# An antibody Fv against a MarR family regulator

## The covered surface

The Fv covered a largely helical surface of a MarR family transcriptional regulator from Escherichia, where histidines and small nonpolar side chains lay among charged residues. All structures, and all effects on binding, came from computational prediction rather than measurement.

Target sequence: MISKAWNVKLNSPIQKLVLMALAEKADNKGRVHDASRKEVAAMCELPVHTVHDAFAALMDKGFVCRLDAFSDVYVVMLPEG

Starting Fv: VH: EVQLEQSGAELMKPGASVKISCKATGYTSEFNLSEWIKQRPGHSLEWIGEIDLEDGDTYYNEKVKGKVTFTADASSNTAYMQLSSLTSEDSAVYYCARHIDTNTYWGQGTTLTVSS VL: DIELTQSPATLSVTPGDSVSLSCRASQSVLDALHWYQQKSHESPRLLIKYASTLMSGIPSRFSGSGSGTDFTLSINSVETEDFGVYFCQQVVQITLTFGGGTKLDIK

Predicted complex (target, then binder):
Amino acid sequence: MISKAWNVKLNSPIQKLVLMALAEKADNKGRVHDASRKEVAAMCELPVHTVHDAFAALMDKGFVCRLDAFSDVYVVMLPEG
Amino acid sequence: EVQLEQSGAELMKPGASVKISCKATGYTSEFNLSEWIKQRPGHSLEWIGEIDLEDGDTYYNEKVKGKVTFTADASSNTAYMQLSSLTSEDSAVYYCARHIDTNTYWGQGTTLTVSS
Amino acid sequence: DIELTQSPATLSVTPGDSVSLSCRASQSVLDALHWYQQKSHESPRLLIKYASTLMSGIPSRFSGSGSGTDFTLSINSVETEDFGVYFCQQVVQITLTFGGGTKLDIK
């Protein structure tokens, strides 16, 4: 996950940092079970709402999704290209 | 529609305390942070701090330590800010703000006048 | 705290002019800088997030650029509805800060 995340072009250092934090927390299937905005904000040393914006942007770009509609589990979706 | 409604204008004497409310109605996001901002006449915006309505966690700007106390009622989606020991320096418009989806919503402001 | 210094303090223009407003941070804020417009007796209105992302409903004559410490808000062909005060805000540190504002007056 980490190596692939480094290759993602986001044109945003904040979105990259948040993606790297999620990739660090992800299991071998890309699932992040404790991806609360507060925990990621603590990892990144960013305001919680700044992390919230980055989650929304990463989800909109298809790099992060929820495991299902009501889950707190997120999946990091990294392309090979 | 998302709306943030703040309590009305206050005219107070020095040394008093005042409590300003901010109620959000309509859709709110899965996290629930209310921010507070002060604006003195003819001055810039000053961030006061924030409260998480779900668990009551607060963070205050160091510059307002001892002046401000945040509380909240999650069931009514209402945040409160209390200012104590009022002085003329506390005369300002006070705003609350919430982050919902990718937008930031602001209340209409509450004018506080502290007059001797 | 991160200080944001806006310049000029006041800018007087004729409708149709193009202008640029500057915001300089005391240390890098990456791209985490927002721009607000505040008209007389109104609450602030978010124009631009993260240096250059134009918010929905904001006219395309507004644009933003910059990163690190130097940021610019540009208005192409100012309209009479654009007068007011413009503030920058950093959102990289938990203690949020705003610039001192630039007042845009219409001649």
């Amino acid at each position: 996950m980490i190596s692939k995340a480094w290759n993602v072009k986001l044109n945003s250092p904040i979105q990259k940092l948040v993606l790297m934090a999620l990739a660090e927390k992800a299991d071998n299937k890309g699932r992040v079970h404790d991806a609360s905005r507060k925990e990621v904000a603590a990892m990144c040393e960013l305001p919680v709402h700044t992390v919230h914006d980055a989650f929304a942007a990463l989800m909109d770009k298809g790099f992060v999704c929820r495991l299902d509609a009501f889950s707190d589990v997120y999946v990091v979706m990294l392309p090979e290209g | 529609e998302v709306q943030l409604e703040q309590s009305g204008a206050e005219l107070m004497k020095p040394g008093a305390s005042v409590k300003i409310s901010c109620k959000a109605t309509g859709y709110t996001s899965e996290f629930n942070l209310s921010e507070w901002i002060k604006q003195r006449p003819g001055h810039s915006l000053e961030w006061i701090g924030e409260i998480d309505l779900e668990d009551g966690d607060t963070y205050y700007n160091e510059k307002v330590k001892g002046k401000v106390t945040f509380t909240a009622d999650a069931s009514s989606n209402t945040a409160y800010m209390q200012l104590s020991s009022l002085t003329s320096e506390d005369s300002a418009v006070y705003y609350c703000a919430r982050h919902i989806d990718t937008n930031t919503y602001w209340g209409q402001g509450t004018t506080l006048t502290v007059s001797s | 705290d991160i200080e944001l210094t806006q310049s000029p303090a006041t800018l007087s223009v004729t409708p149709g002019d193009s202008v640029s407003l500057s915001c300089r941070a005391s240390q890098s804020v990456l791209d985490a800088l927002h721009w607000y417009q505040q008209k007389s007796h109104e609450s602030p209105r978010l124009l631009i997030k993260y240096a250059s992302t134009l918010m929905s409903g904001i006219p395309s004559r507004f644009s933003g650029s910059g990163s690190g410490t130097d940021f610019t808000l540009s208005i192409n062909s100012v309209e009479t509805e654009d007068f007011g005060v413009y503030f920058c805000q950093q959102v990289v540190q938990i203690t949020l800060t705003f610039g001192g504002g630039t007042k845009l007056d219409i001649k």

Numbering is sequential along each chain. Binder residues are marked VH or VL; unmarked residues belong to the target.

Initially, His49 was surrounded by VH Phe31, VH His99, VL Val91 and VL Leu96, and hydrogen-bonded to VH Glu35. Acidic VH residues paired with Arg37, Lys38 and Arg66, while VL Lys49 and VL Tyr50 held Asp53. Each round was made from, and compared with, the working design, meaning the best so far.

## CDR-H1 and the neighbouring loops

Round 1 combined VH L33I and E54Q and left predicted binding essentially unchanged. In CDR-H1, isoleucine rested against Val48 as leucine had, consistent with their similar size and hydrophobicity. VH position 54, in CDR-H2, made no lasting target contact as either acid or amide. Neither edit was kept.

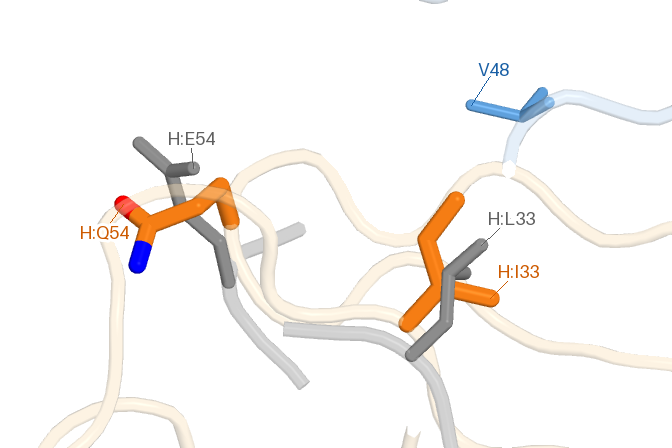
VH L33I and E54Q are shown with Val48, with old side chains in gray, new ones in orange and target residues in blue. Only one of the repeated predictions is pictured each time, with dashes for its possible hydrogen bonds; a bond that most other predictions lack is treated as absent in the text.

In round 2, VH E30G and F31H with VL L30Y were strongly disfavored by the calculation. The edits removed the carboxylate bridging Arg37 and Arg66, put a more polar ring where phenylalanine had met Val48, His49 and His52, and enlarged a CDR-L1 residue near Pro13 and Ile14. The variant could not be placed reliably, leaving the cause unresolved.

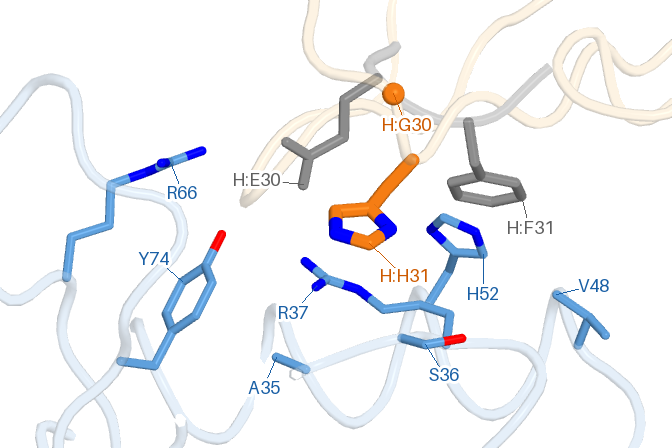
VH F31H and E30G are shown with nearby residues including Arg37, Val48, His52 and Arg66.

Round 3 introduced VH F31L with VL D31L and Y50L, and the variant was predicted to bind more weakly. VH Leu31 kept the phenylalanine's partners, and VL position 31 stayed peripheral. In CDR-L2, however, VL Tyr50 had lain against Thr50 and Asp53 and hydrogen-bonded to the latter, whereas leucine only grazed Asp53. That loss plausibly mattered, although VL Lys49 gained contact with the aspartate.

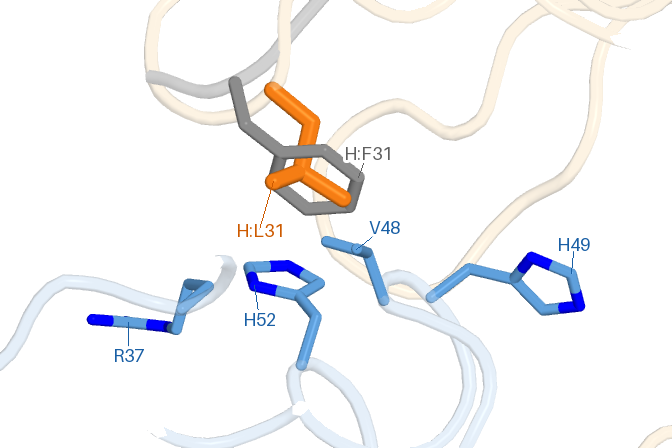
VH F31L is shown among Arg37, Val48, His49 and His52.

The round 4 edits, VH E30M and F31E with VL Y50Q, were predicted to destabilize the complex. Methionine gave up the salt bridges to Arg37 and Arg66, and glutamate only skirted the patch that VH Phe31 had covered. VL Gln50 reproduced neither the tyrosine's packing nor its hydrogen bond. Any of these losses could have contributed.

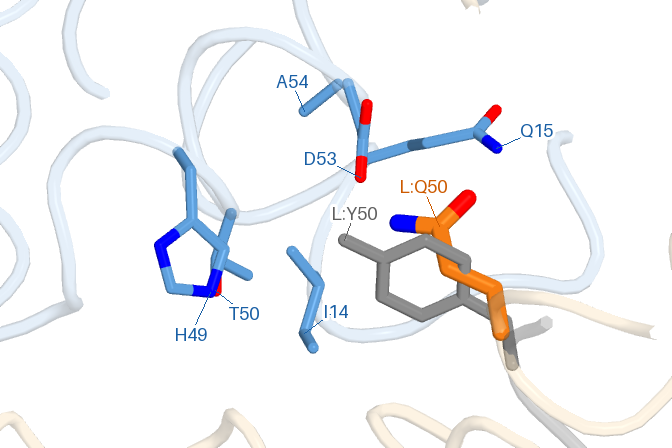
VL Y50Q is shown with nearby residues including Gln15, Thr50, Asp53 and Ala54.

Round 5 paired VH E30D with L33I and scored about level with the working design. The shorter acid retained the Arg66 salt bridge but lost Arg37, which VH Phe31 now contacted; VH Ile33 again met Val48. Bridging both arginines from one position therefore appeared dispensable. The starting Fv remained the working design.

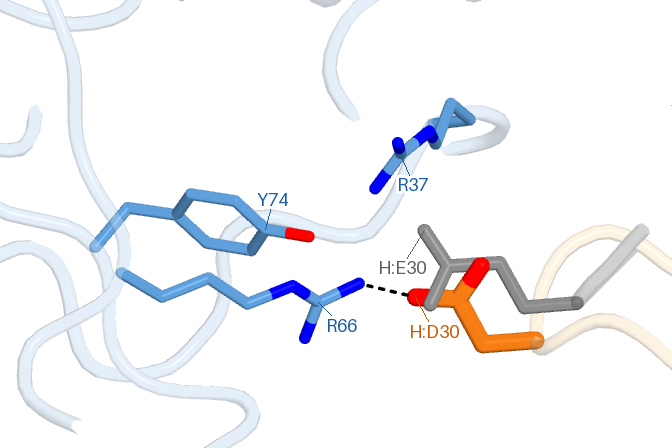
VH E30D is shown beside Arg37, Arg66 and Tyr74.

With VH E35Y and D55M and VL L96Y in round 6, the modelled interaction became much weaker. The original residues had supplied, respectively, a hydrogen bond to His49, a salt bridge to Lys38 and nonpolar contact with Pro47 and His49. Two tyrosines may have crowded the His49 site, but no dependable binding geometry emerged to test that inference.

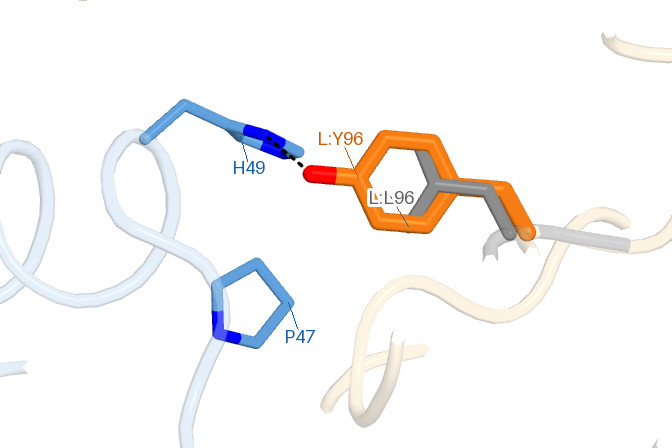
VL L96Y is shown with Pro47 and His49.

Round 7, comprising VH E30D and N32E, made little difference to predicted binding. Aspartate again paired with Arg66 alone, and VH position 32 engaged the target consistently as neither asparagine nor glutamate. The added charge had apparently found no partner, and the pair was set aside.

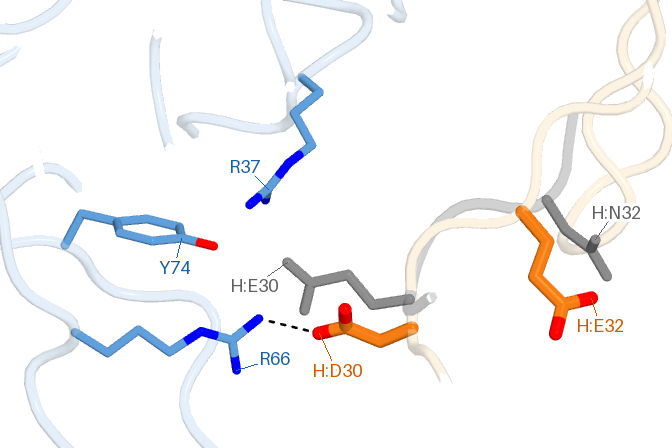
VH E30D and N32E are shown with Arg37, Arg66 and Tyr74.

Round 8 combined VH N32E with VL T95P, and the variant was predicted to bind more tightly. VH Glu32 only brushed His52, and VL position 95, in CDR-L3, had no persistent target contact before or after. Elsewhere, VH Phe31 left Val48 and His49 and gained Arg37 and Phe55, VH Leu33 gained His52, and VH Glu35 lost its hydrogen bond to His49.

Proline restricts the backbone and may have altered how the Fv was seated. Round 7 suggested that N32E was insufficient by itself, but neither edit was tested alone. Both entered the working design.

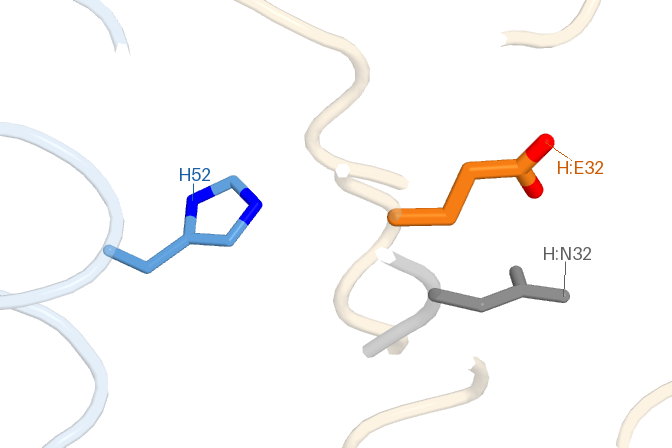
VH N32E is shown near His52, with the earlier binder superimposed on the variant's pose.

## CDR-H2, CDR-H3 and the histidine-bearing helix

In round 9, VH Y59N and T102K proved inferior by the score. Replacing the CDR-H2 tyrosine left Val48 only lightly contacted, while the CDR-H3 lysine exchanged threonine's packing against Ala56 and Asp60 for a salt bridge to Asp60. His49 also switched hydrogen-bond partners, from VH Glu50 back to VH Glu35. The new ion pair seemingly did not offset the lost packing.

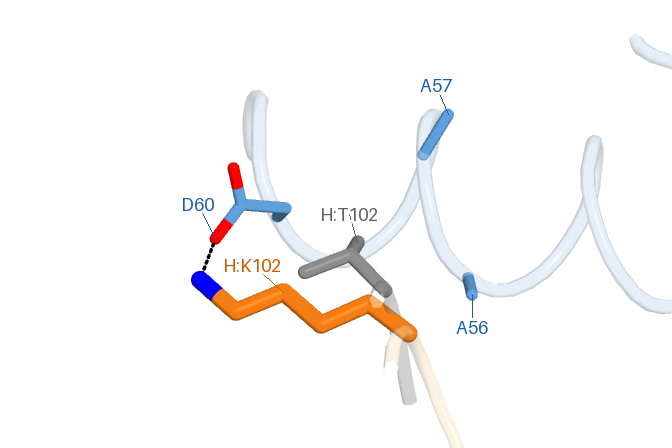
VH T102K is shown with Ala56, Ala57 and Asp60.

Round 10 brought VH E32Y and L33T together with VL I94V, and the modelled interaction weakened. VH Leu33 had leaned on His49 and His52, but neither the smaller, more polar threonine nor the adjacent tyrosine held any regular target contact. Arg37 also lost its salt bridges to VH Asp52 and VH Glu54. Since VL Val94 preserved contact with Pro47, the VH edits were the likelier cause.

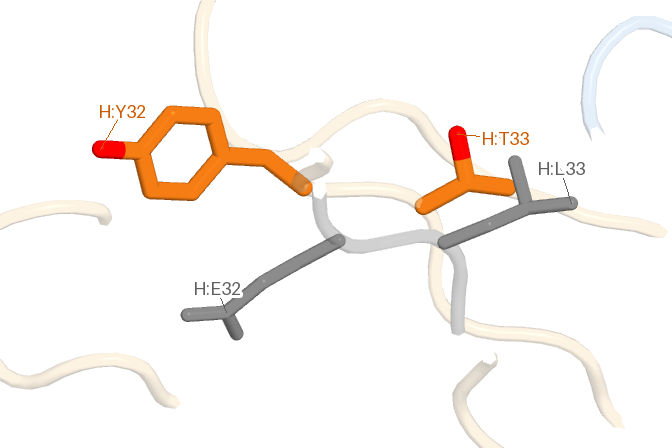
VH L33T and E32Y are shown with the earlier binder superimposed on the variant's pose and no target residue near enough to draw.

VH E35H and H99S, in round 11, were predicted to destabilize the complex severely. VH His99 had pressed against His49, with VH Glu35 at its margin. The variant adopted a different pose, in which VH His35 hydrogen-bonded to the Phe70 backbone and VH Ser99 to Ser71. These bonds probably reflected a displaced Fv, and did not appear to compensate for disturbing the His49 site.

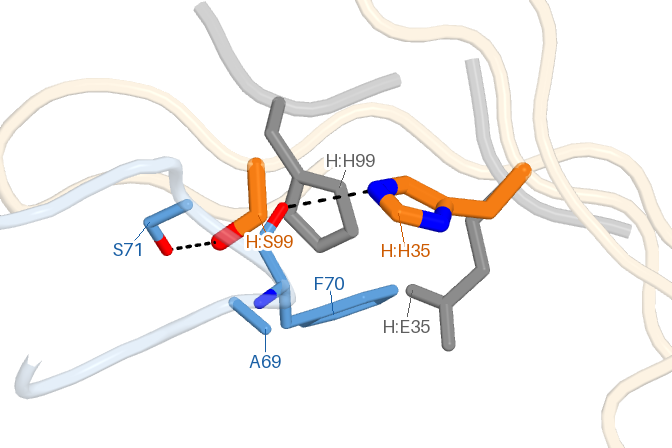
VH H99S and E35H are shown with Ala69, Phe70 and Ser71, with the earlier binder overlaid on the variant's pose.

Round 12 tested VH D57Q and D101N, which the calculation disfavored. The CDR-H2 glutamine made fuller contact with Lys38 than aspartate had, and the CDR-H3 asparagine kept the same glancing contacts with His52 and Ala56. The contacts did not explain the result, although losing two negative charges may have reduced attraction to the target's basic residues.

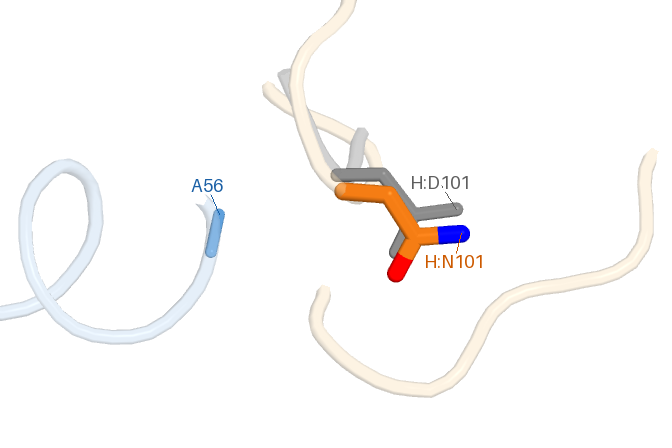
VH D101N is shown beside Ala56.

## The Phe55 patch and the arginine edge

Round 13 introduced VH F31M and S34A, a pair predicted to stabilize the complex. Methionine kept the contacts with Arg37, His52 and Phe55 and exchanged Met59 for Tyr74, while VH position 34 remained without regular target contact. Backbone hydrogen bonds appeared between VH Glu30 and Arg66 and between VH Glu32 and His52, suggesting that CDR-H1 had settled more closely. Both edits were carried forward.

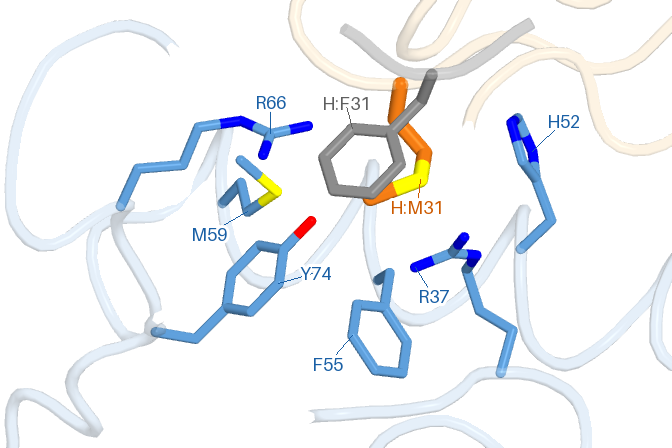
VH F31M is shown among Arg37, His52, Phe55, Met59, Arg66 and Tyr74.

In round 14, the reversion VH M31F with VL I94V left the modelled interaction about as strong. Phenylalanine reached Ala56 in place of Tyr74, and valine maintained contact with Pro47. The two recent backbone hydrogen bonds disappeared, but VH Glu54 bonded to Tyr74 and VH Leu33 regained His49. Methionine thus seemed inessential, and VH S34A may have contributed to the preceding gain. The working design was unchanged.

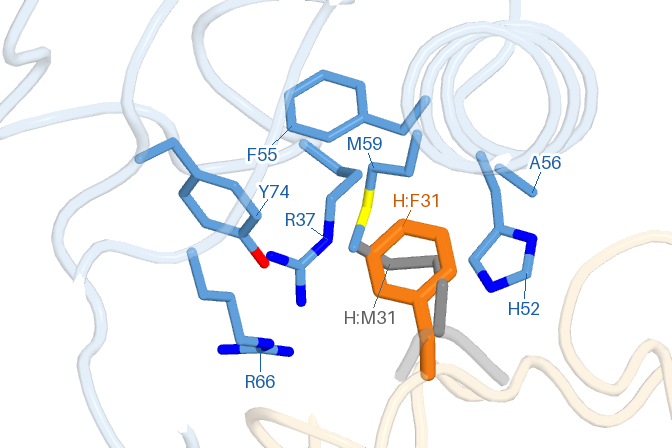
VH M31F is shown with nearby residues including Arg37, His52, Phe55, Ala56 and Tyr74.

Round 15 combined VH E30D and E54Q with VL V92F and was superior by the score. VH Asp30 took over the Arg66 salt bridge from VH position 54 and met Phe70, while VH Gln54 hydrogen-bonded to Arg37 and Tyr74. In CDR-L3, phenylalanine lay against Leu46, which valine had only skimmed.

Both VH edits had appeared in neutral combinations earlier, making the added nonpolar contact an attractive explanation. The interface had since shifted, however, so no single edit could be credited. All three were retained.

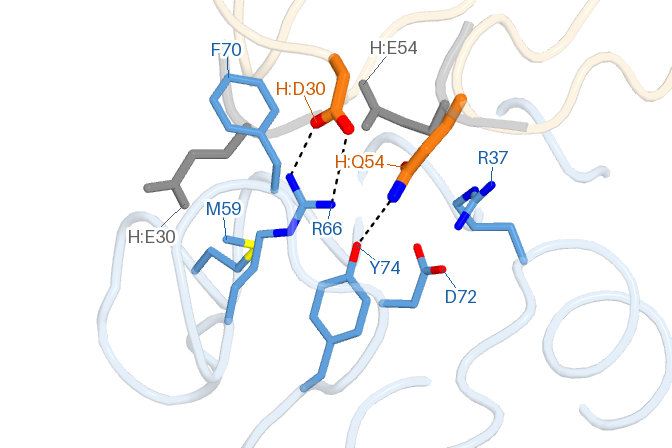
VH E54Q and E30D are shown with nearby residues including Arg37, Arg66, Phe70 and Tyr74.

## Where VH and VL meet the helix

After VH D101S with VL A32R and I94V in round 16, the Fv was predicted to bind far more weakly. VH Asp101 had lain at the fringe of His52 and Ala56, and VL Ala32 at that of Ile14. The variant's placement was too uncertain to assign contacts. Because VL I94V had been tolerated in round 14, suspicion fell on the bulky CDR-L1 arginine or the lost acid, also removed in round 12.

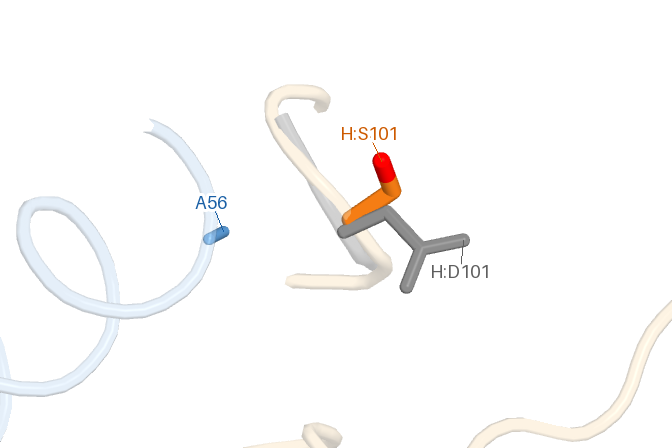
VH D101S is shown next to Ala56.

Round 17 made the edits VH L33N, VH E50N and VL H34N, and the result was markedly inferior by the score. VH Leu33 had spanned Val48, His49 and His52, VH Glu50 had hydrogen-bonded to both the backbone and side chain of His49, and VL His34 had bordered His49 and Asp53. No trustworthy pose resulted, but short, neutral asparagines probably replaced neither the nonpolar surface nor the glutamate's reach.

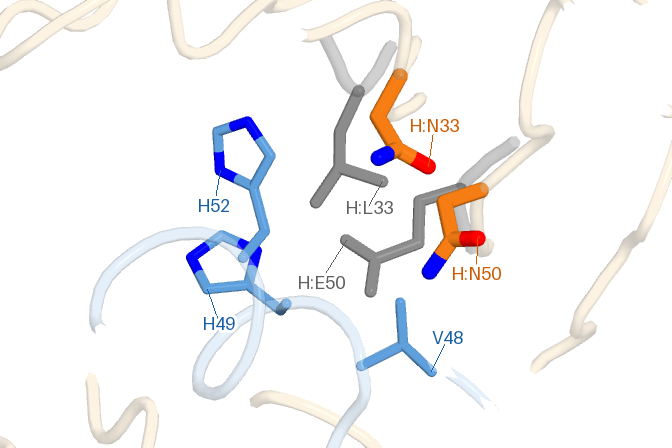
VH L33N and E50N are shown with Val48, His49 and His52, with the variant overlaid on the earlier design's pose.

## The interface as a whole

The round 15 design was the best overall and was predicted to bind far more tightly than the starting Fv, with a confidently modelled interface. It carried VH E30D, F31M, N32E, S34A and E54Q, together with VL V92F and T95P.

Final Fv: VH: EVQLEQSGAELMKPGASVKISCKATGYTSDMELAEWIKQRPGHSLEWIGEIDLQDGDTYYNEKVKGKVTFTADASSNTAYMQLSSLTSEDSAVYYCARHIDTNTYWGQGTTLTVSS VL: DIELTQSPATLSVTPGDSVSLSCRASQSVLDALHWYQQKSHESPRLLIKYASTLMSGIPSRFSGSGSGTDFTLSINSVETEDFGVYFCQQVFQIPLTFGGGTKLDIK

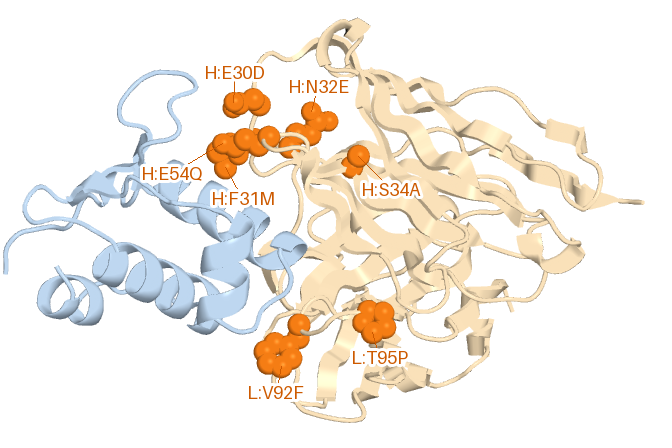
The final complex is shown with the target in pale blue, the binder in pale orange and side chains that differ from the start as orange spheres.

The predictions favored a binder that enclosed His49, with VH Glu50 supplying hydrogen bonds and VH Leu33, VH His99, VL Val91 and VL Leu96 forming the walls. Around this centre they favored hydrophobic or aromatic side chains: methionine or phenylalanine at VH position 31 against Phe55, VH Tyr59 against Val48, VL Phe92 against Leu46 and a branched aliphatic residue at VL position 94 against Pro47. VH Ala34 and VL Pro95 may have helped indirectly, through loop shape.

At the edges, the preferred design matched charges and hydrogen bonds. VH Asp30 faced Arg66; VH Asp52, VH Gln54 and VH Asp55 faced Arg37; and VL Lys49 and VL Tyr50 held Asp53. Although edits were always tested in combination, the calculations argued against crowding or trimming the His49 enclosure, placing polar residues at VH positions 31 and 33, replacing VL Tyr50, neutralizing VH Asp101, or adding long basic side chains at VH position 102 or VL position 32.